Designing a nanobody against ribonuclease VapC

A lone tyrosine is the only aromatic residue in a mostly helical site on the target, ribonuclease VapC from the Microgenomates group, where it lies among aliphatic and charged side chains.

Target sequence: MDKFLIDSDIIIWYLKGRDKEVQLLEELSRKGELFTSVVTIAEIRAGLTKDAKKIIRELKNIFKPLDITEEIAELTGEFKQKYKLDIADMFIAATAVVNKLTLVTYNKKHFSMPQIKLYSVSTPR

Starting nanobody: QVQLVESGGGLVQTGDSLRLSCAASGREISKYFMGWFRQAPGKERELVAAISPSGGDTYYADFAKGRFTISRDNAKNMLYLRMSSLKPEDTAVYYCAAGFSVGIGLDPKQYKYWGQGTQVTVSS

A model of the two together, with the target as the first chain:
Amino acid sequence: MDKFLIDSDIIIWYLKGRDKEVQLLEELSRKGELFTSVVTIAEIRAGLTKDAKKIIRELKNIFKPLDITEEIAELTGEFKQKYKLDIADMFIAATAVVNKLTLVTYNKKHFSMPQIKLYSVSTPR
Amino acid sequence: QVQLVESGGGLVQTGDSLRLSCAASGREISKYFMGWFRQAPGKERELVAAISPSGGDTYYADFAKGRFTISRDNAKNMLYLRMSSLKPEDTAVYYCAAGFSVGIGLDPKQYKYWGQGTQVTVSS
């Protein structure tokens, strides 16, 4: 059974009810387990003003949150040094690699590491 | 693919209680927003009650508050609606619905899967 790490952009559109992301995530949930990073949870929470506790509770029911471990943090540092991209993206990358997850993201350019398995999603445009 | 089958409808008298059940199959419903909707002849389908995937949040139409209780048993893949103090205006076909969304599930358009319905008739 496949294991998918879902990037924040996809979860945000899902929260807004956009049909494409709702359908994508339902399809992925049939194929395997859905995961997110605590970094992504933080990003989502930062953008919520109303009903934040309810929304976060239901997100955790659908997407299993993964903590930042010492192994993930060290690999994040290696990725940051090598790729010089935003550290939040490097945490997501390291989480996918350490936990052997398939990353689902629209931002493929930021995840060019050979260690990362990317799920093939159609770009919005 | 989620299949939903309602049961427990029937003919009752004003003031009676009735429990509707919805059996889901094809998938576990634990990640789905679930709702009960109703439709009387010549009227639009309307929300009765909705319940979040975890069961932690419930939502009721004004006419249902204080009289109806939505609940779910994710282990048994079941959704329930307990109706009390029934009135003739509660007469309708009642539908179970499921949607893969974490928004507040008040709009029928957010529900992709629907049962065939169970008739509830409340006589005076």

All structures and binding outcomes here are computed, and none has been tested by experiment. Residues are numbered sequentially along each chain, not by an antibody scheme. Replacements are always in the binder, and each mutant is compared with the parent sequence, the best design so far, which changes only where stated.

1. In the binder's CDR3, Phe100 rests against target Tyr14, Leu25, Glu26 and Ser29, and Val102 against target Tyr14, Leu15, Glu58, Leu59 and Ile62. True or false: F100M with V102L weakens binding? Prediction: True, it is computed to be far weaker, and the mutant cannot be placed reliably. Both replacements are hydrophobic, so shape probably matters here, though neither can be blamed alone.

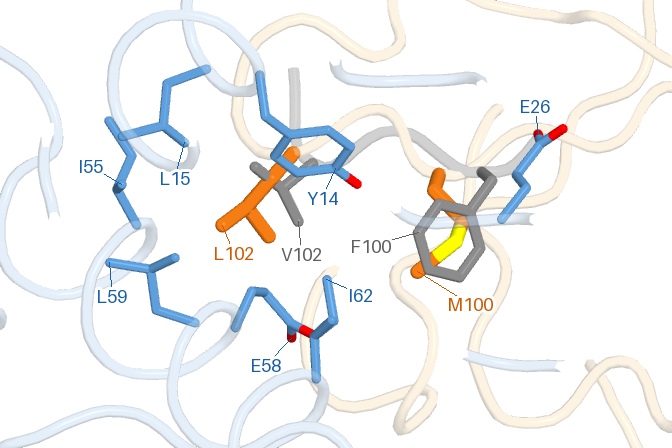
F100M and V102L, with old side chains gray and new ones orange, near target Tyr14, Leu15, Glu26 and Ile62 in blue. Here and below, any dashes link polar atoms that lie close in one sampled model; the text goes by what most predictions agree on, which may be fewer bonds.

2. Ser52 in CDR2 lies against target Glu58 and hydrogen-bonds to it. Is S52T a help, a hindrance, or neither? Prediction: A hindrance. Threonine keeps both contacts, while binder Lys31 reaches target Ile62 and binder Asp57 forms a salt bridge with target Lys54. These contacts do not explain the setback.

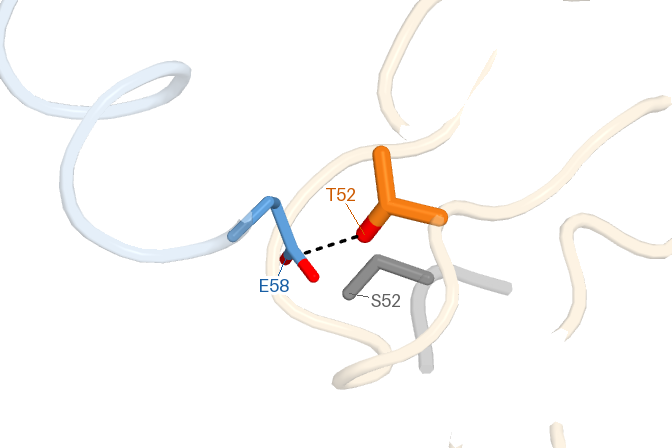
S52T beside target Glu58.

3. Binder Ser52 bonds to target Glu58, which Gly56 of the same loop only grazes. Is binding preserved, improved, or reduced following S52T with G56R? Prediction: Preserved. Thr52 keeps the bond, and Arg56 leans on target Arg57 despite their like charges. Since S52T alone does worse, the arginine seems to compensate, perhaps through packing.

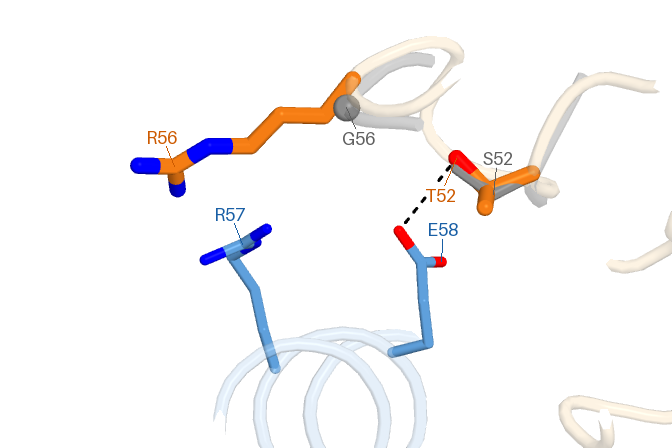
S52T and G56R with target Arg57 and Glu58.

4. Ser30 in CDR1 brushes target Asn61, and binder Ser52 bonds to target Glu58. Does S30L with S52A undermine what the parent sequence does well? Prediction: Yes, severely, leaving no credible bound arrangement. Losing the hydroxyl that meets the carboxylate is a plausible cause, but the leucine may contribute.

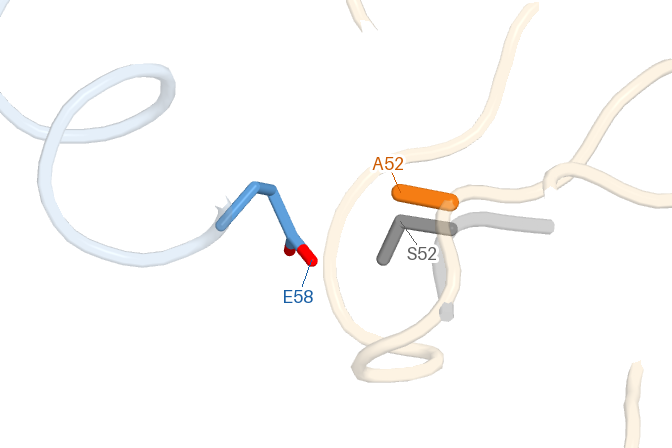
S52A beside target Glu58.

5. Ser54 in CDR2 hydrogen-bonds to target Glu58. In CDR3, Ser101 grazes target Tyr14 and Gly105 makes no lasting contact. Would the mutant with S54T, S101N and G105T bind less well than the parent sequence? Prediction: No, it is expected to bind better, and it becomes the parent sequence. Thr54 keeps its bond, adds a backbone bond to target Glu58, and packs against that residue and target Asn61. Asn101 lies against target Tyr14 and bonds to its backbone, while Thr105 finds no partner. Binder Asp57 moves its salt bridge from target Arg57 to Lys54. The added hydrogen bonds probably help, but this mutant cannot apportion credit.

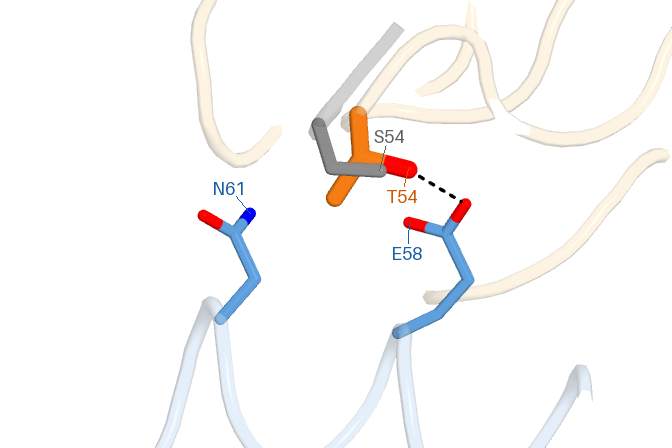
S54T with target Glu58 and Asn61.

6. Binder Asn101 touches target Tyr14 and bonds to its backbone. Good or bad for binding: N101S? Prediction: Bad. Serine hardly reaches the tyrosine, and a new backbone bond to it from binder Val102 does not make up the loss. This reversal isolates Asn101, whose longer amide side chain probably spans a gap that serine cannot.

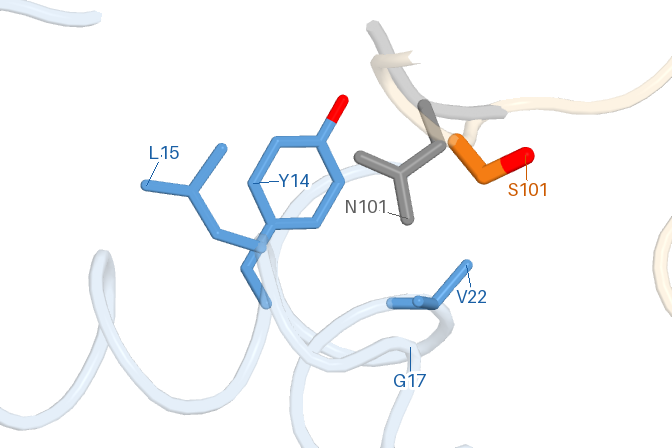
N101S near target Tyr14, Leu15, Gly17 and Val22.

7. Gly103 in CDR3 only skims target Glu58. True or false: G103Y weakens binding? Prediction: False, modelled binding strengthens, and the replacement is carried forward. Tyr103 takes over the contact with target Leu15 from binder Val102, which now meets target Ile62, and binder Phe100 reaches target Val22. A side chain here probably covers hydrophobic surface that glycine leaves open.

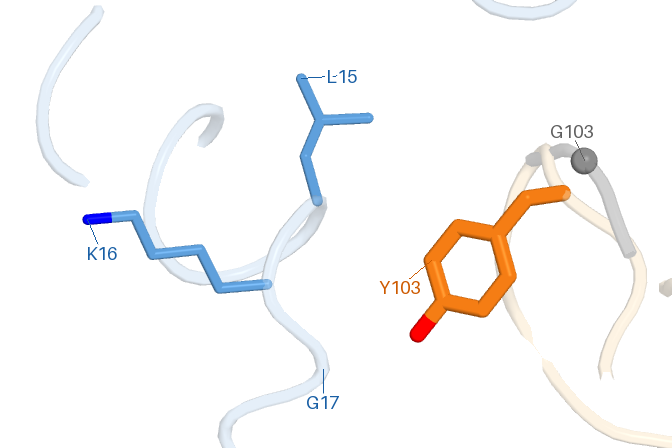
G103Y near target Leu15, Lys16 and Gly17.

8. With Tyr103 in the binder, Asn101 still holds the backbone of target Tyr14. What is your verdict on N101S now: a help, a hindrance, or neither? Prediction: A large hindrance. Again serine scarcely meets the tyrosine, and binder Val102 gains a backbone bond to it. The amide appears to matter in both versions of the loop.

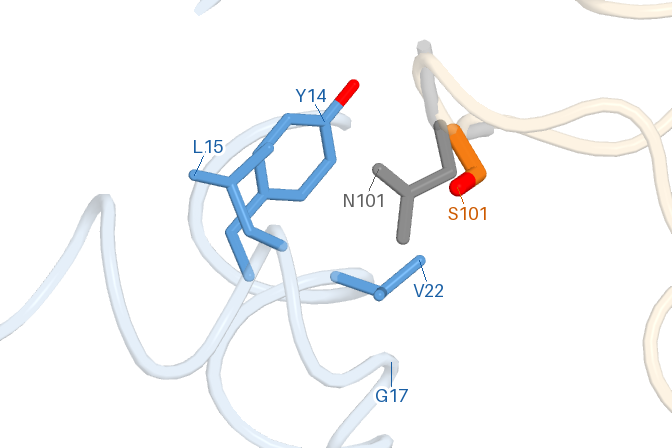
N101S with target Tyr14, Leu15, Gly17 and Val22.

9. Gln110 in CDR3 has no consistent partner on the target. Is binding preserved, improved, or reduced following Q110K? Prediction: Preserved, and the parent sequence stays. Lys110 hydrogen-bonds to the backbone of target Gly17, in a loop. That bond may only just repay the cost of restraining a flexible, well-hydrated side chain.

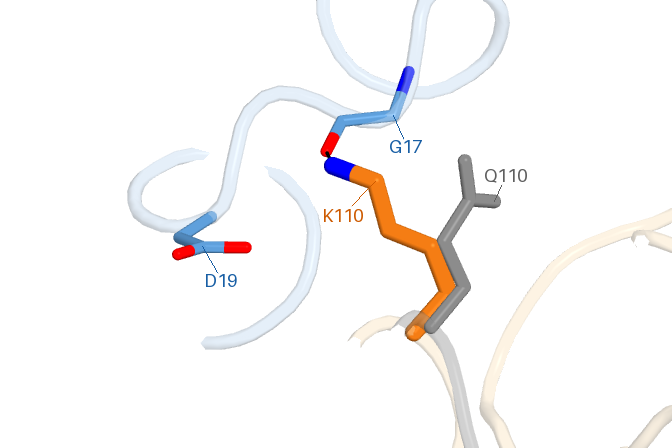
Q110K near target Gly17 and Asp19.

10. Binder Asn101 both packs against target Tyr14 and bonds to it. Does N101L undermine the parent sequence's hold? Prediction: Yes, it does. Leucine merely brushes target Tyr14 and Val22, although new bonds link binder Phe100 to target Tyr14 and binder Tyr103 to target Gly17. Leucine is close to asparagine in size, so the missing polar group is the likely problem.

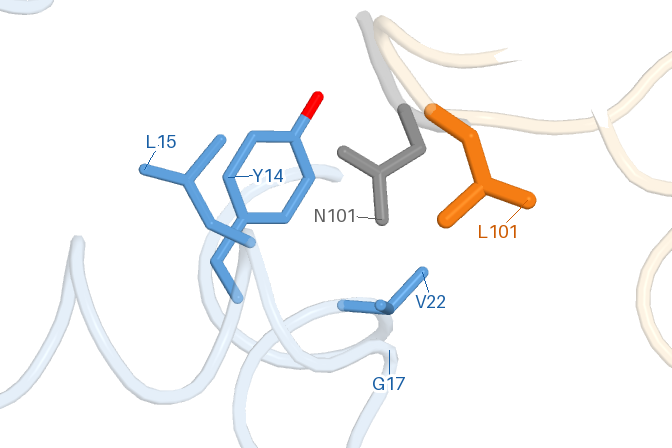
N101L near target Tyr14, Leu15, Gly17 and Val22.

11. Arg27 in CDR1 bonds to the backbone of target Glu26 and lies along target Arg30. Asp57 in CDR2 pairs with target Lys54, and Tyr113 in CDR3 hydrogen-bonds to target Glu26. Would the mutant with R27S, D57P and Y113A bind less well? Prediction: Yes, far less well in the model. Ser27 and Pro57 keep only glancing contacts, and Ala113 has no steady one. The combined loss of polar links probably explains this, with each share unknown.

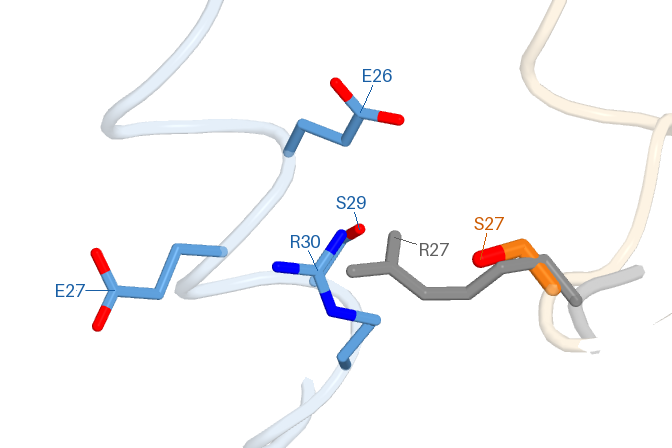
R27S near target Glu26, Glu27, Ser29 and Arg30.

12. Tyr32 in CDR1 hydrogen-bonds to target Glu26, and binder Gly56 skims target Arg57 and Glu58. Good or bad for binding: Y32F with G56S? Prediction: Bad. Phe32 still touches target Glu26 but cannot bond to it, while Ser56 gains a bond to target Glu58. The lost tyrosine hydroxyl is a reasonable suspect, though it is not tested alone.

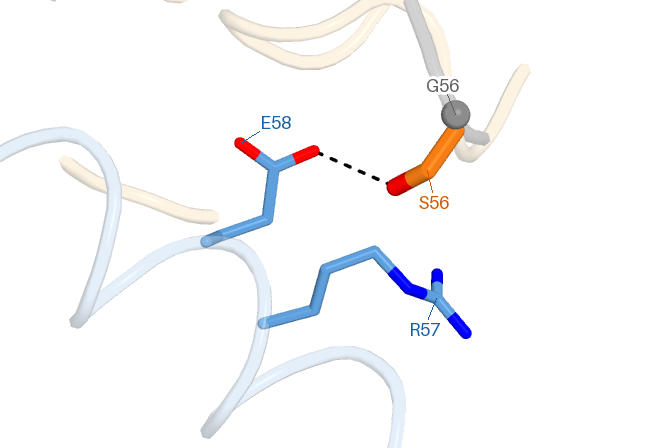
G56S beside target Arg57 and Glu58.

13. Binder Ser52 bonds to target Glu58, and binder Tyr103 rests on target Leu15. True or false: S52T with Y103V weakens binding? Prediction: False, it is expected to strengthen, and both replacements join the parent sequence. Thr52 keeps serine's contacts, Val103 touches target Ile55 as well as Leu15, and binder Val102 trades packing against target Tyr14 for a backbone bond. Because S52T alone hurts an earlier parent, a better fit of the compact valine is the likelier cause, but that is unproven.

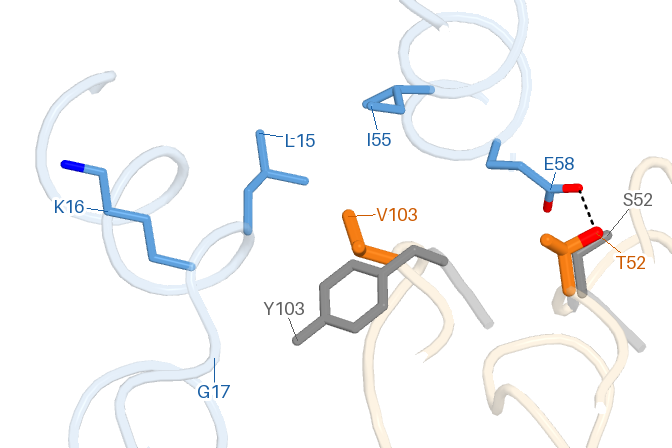
S52T and Y103V with target Leu15, Ile55 and Glu58.

14. Binder Arg27 lies against the like-charged target Arg30, and binder Tyr32 bonds to target Glu26. Is R27D with Y32K a help, a hindrance, or neither? Prediction: A hindrance. Lys32 forms a salt bridge with target Glu26, but Asp27 loses steady contact. Better-matched charges apparently fail to replace the packing of the arginine and the aromatic ring.

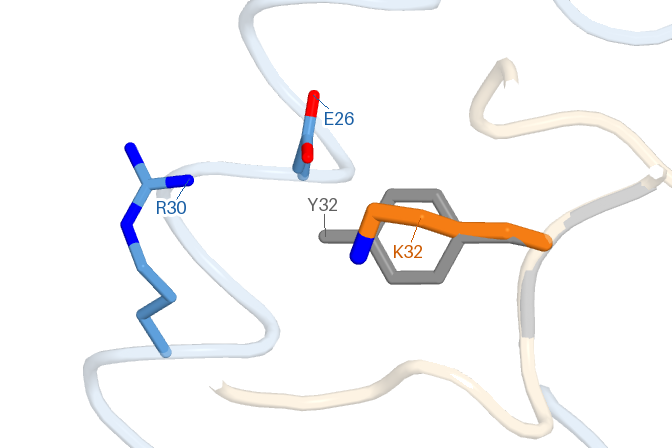
Y32K near target Glu26 and Arg30.

15. Binder Ser30 now bonds through its backbone to target Asn61, and binder Gln110 grazes target Gly17 and Asp19. Is binding preserved, improved, or reduced following S30N with Q110K? Prediction: Improved, and both are carried forward. Asn30 keeps the backbone bond, while Lys110 bonds to the backbone of target Gly17 and forms a salt bridge with target Asp19. That bridge, absent from the neutral Q110K mutant, may be the difference, though Asn30 could contribute.

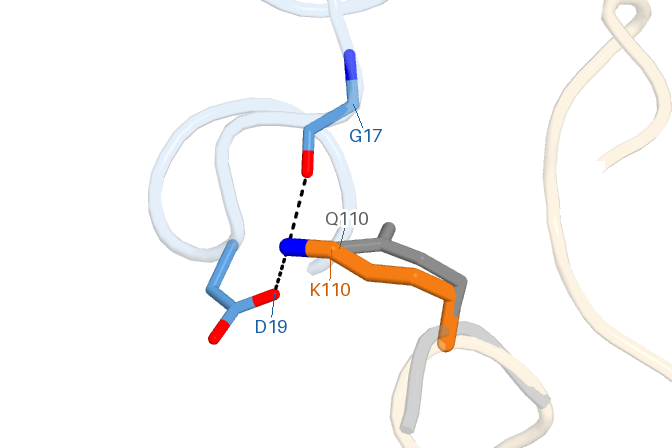
Q110K with target Gly17 and Asp19.

16. Binder Asn101 remains bonded to the backbone of target Tyr14. Does N101K undermine what the parent sequence does well? Prediction: Yes, greatly. Lysine only skims target Tyr14, Gly17 and Val22. Backbone bonds from binder Val102 to target Tyr14 and from binder Gly56 to target Glu58 also vanish, suggesting that the long, charged side chain unsettles the wider interface.

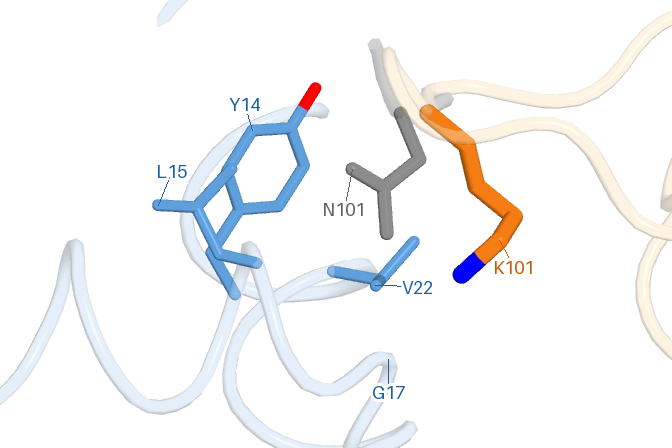
N101K near target Tyr14, Leu15, Gly17 and Val22.

17. Binder Phe100 sits among target Tyr14, Leu25, Glu26 and Ser29, binder Asn101 bonds to that tyrosine, and binder Val103 now lightly touches target Leu15 and Ile55. Would the mutant with F100Q, N101S and V103Y bind less well? Prediction: Yes, far less well, with no dependable modelled complex. N101S is harmful alone in earlier parents, and losing the phenyl ring probably adds to the damage.

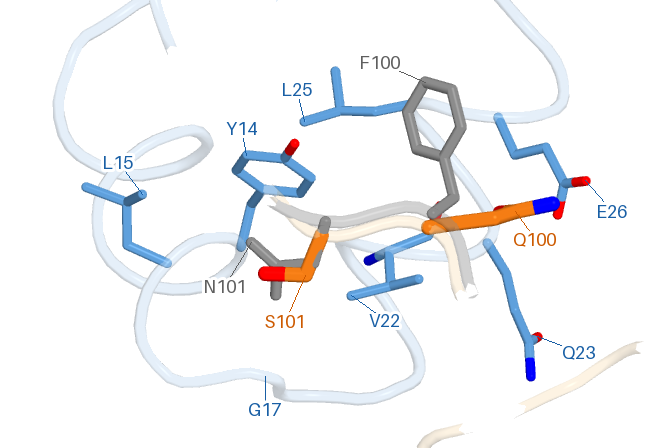
F100Q and N101S, laid onto the parent sequence's pose, near target Tyr14, Val22, Leu25 and Glu26.

The best design is mutant 15, which carries S30N, S52T, S54T, S101N, G103V, G105T and Q110K. It is predicted to bind far better than the start, with a confidently modelled interface.

Final sequence: QVQLVESGGGLVQTGDSLRLSCAASGREINKYFMGWFRQAPGKERELVAAITPTGGDTYYADFAKGRFTISRDNAKNMLYLRMSSLKPEDTAVYYCAAGFNVVITLDPKKYKYWGQGTQVTVSS

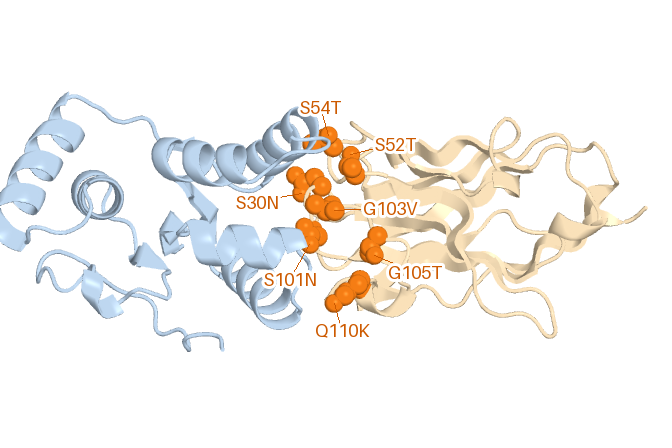
The final complex, with the target pale blue, the binder pale orange and side chains that differ from the start as orange spheres.

The predictions favor a CDR3 that combines hydrophobic packing with hydrogen bonds around target Tyr14. The clearest preference is for asparagine at binder position 101, where serine, leucine and lysine all do worse. Beside it, binder Phe100 and Val102 supply the packing, and position 103 favors a side chain able to reach target Leu15.

Around this core, the predictions favor hydroxyl groups facing the target's glutamates: binder Thr52 and Thr54 at target Glu58, where serine also bonds, and binder Tyr32 and Tyr113 at target Glu26. Salt bridges join binder Asp57 to target Lys54 and binder Lys110 to target Asp19. Evidence from combined replacements argues against reshaping binder positions 100 and 102, stripping those hydroxyls, or removing binder Arg27 merely because it sits near a like charge.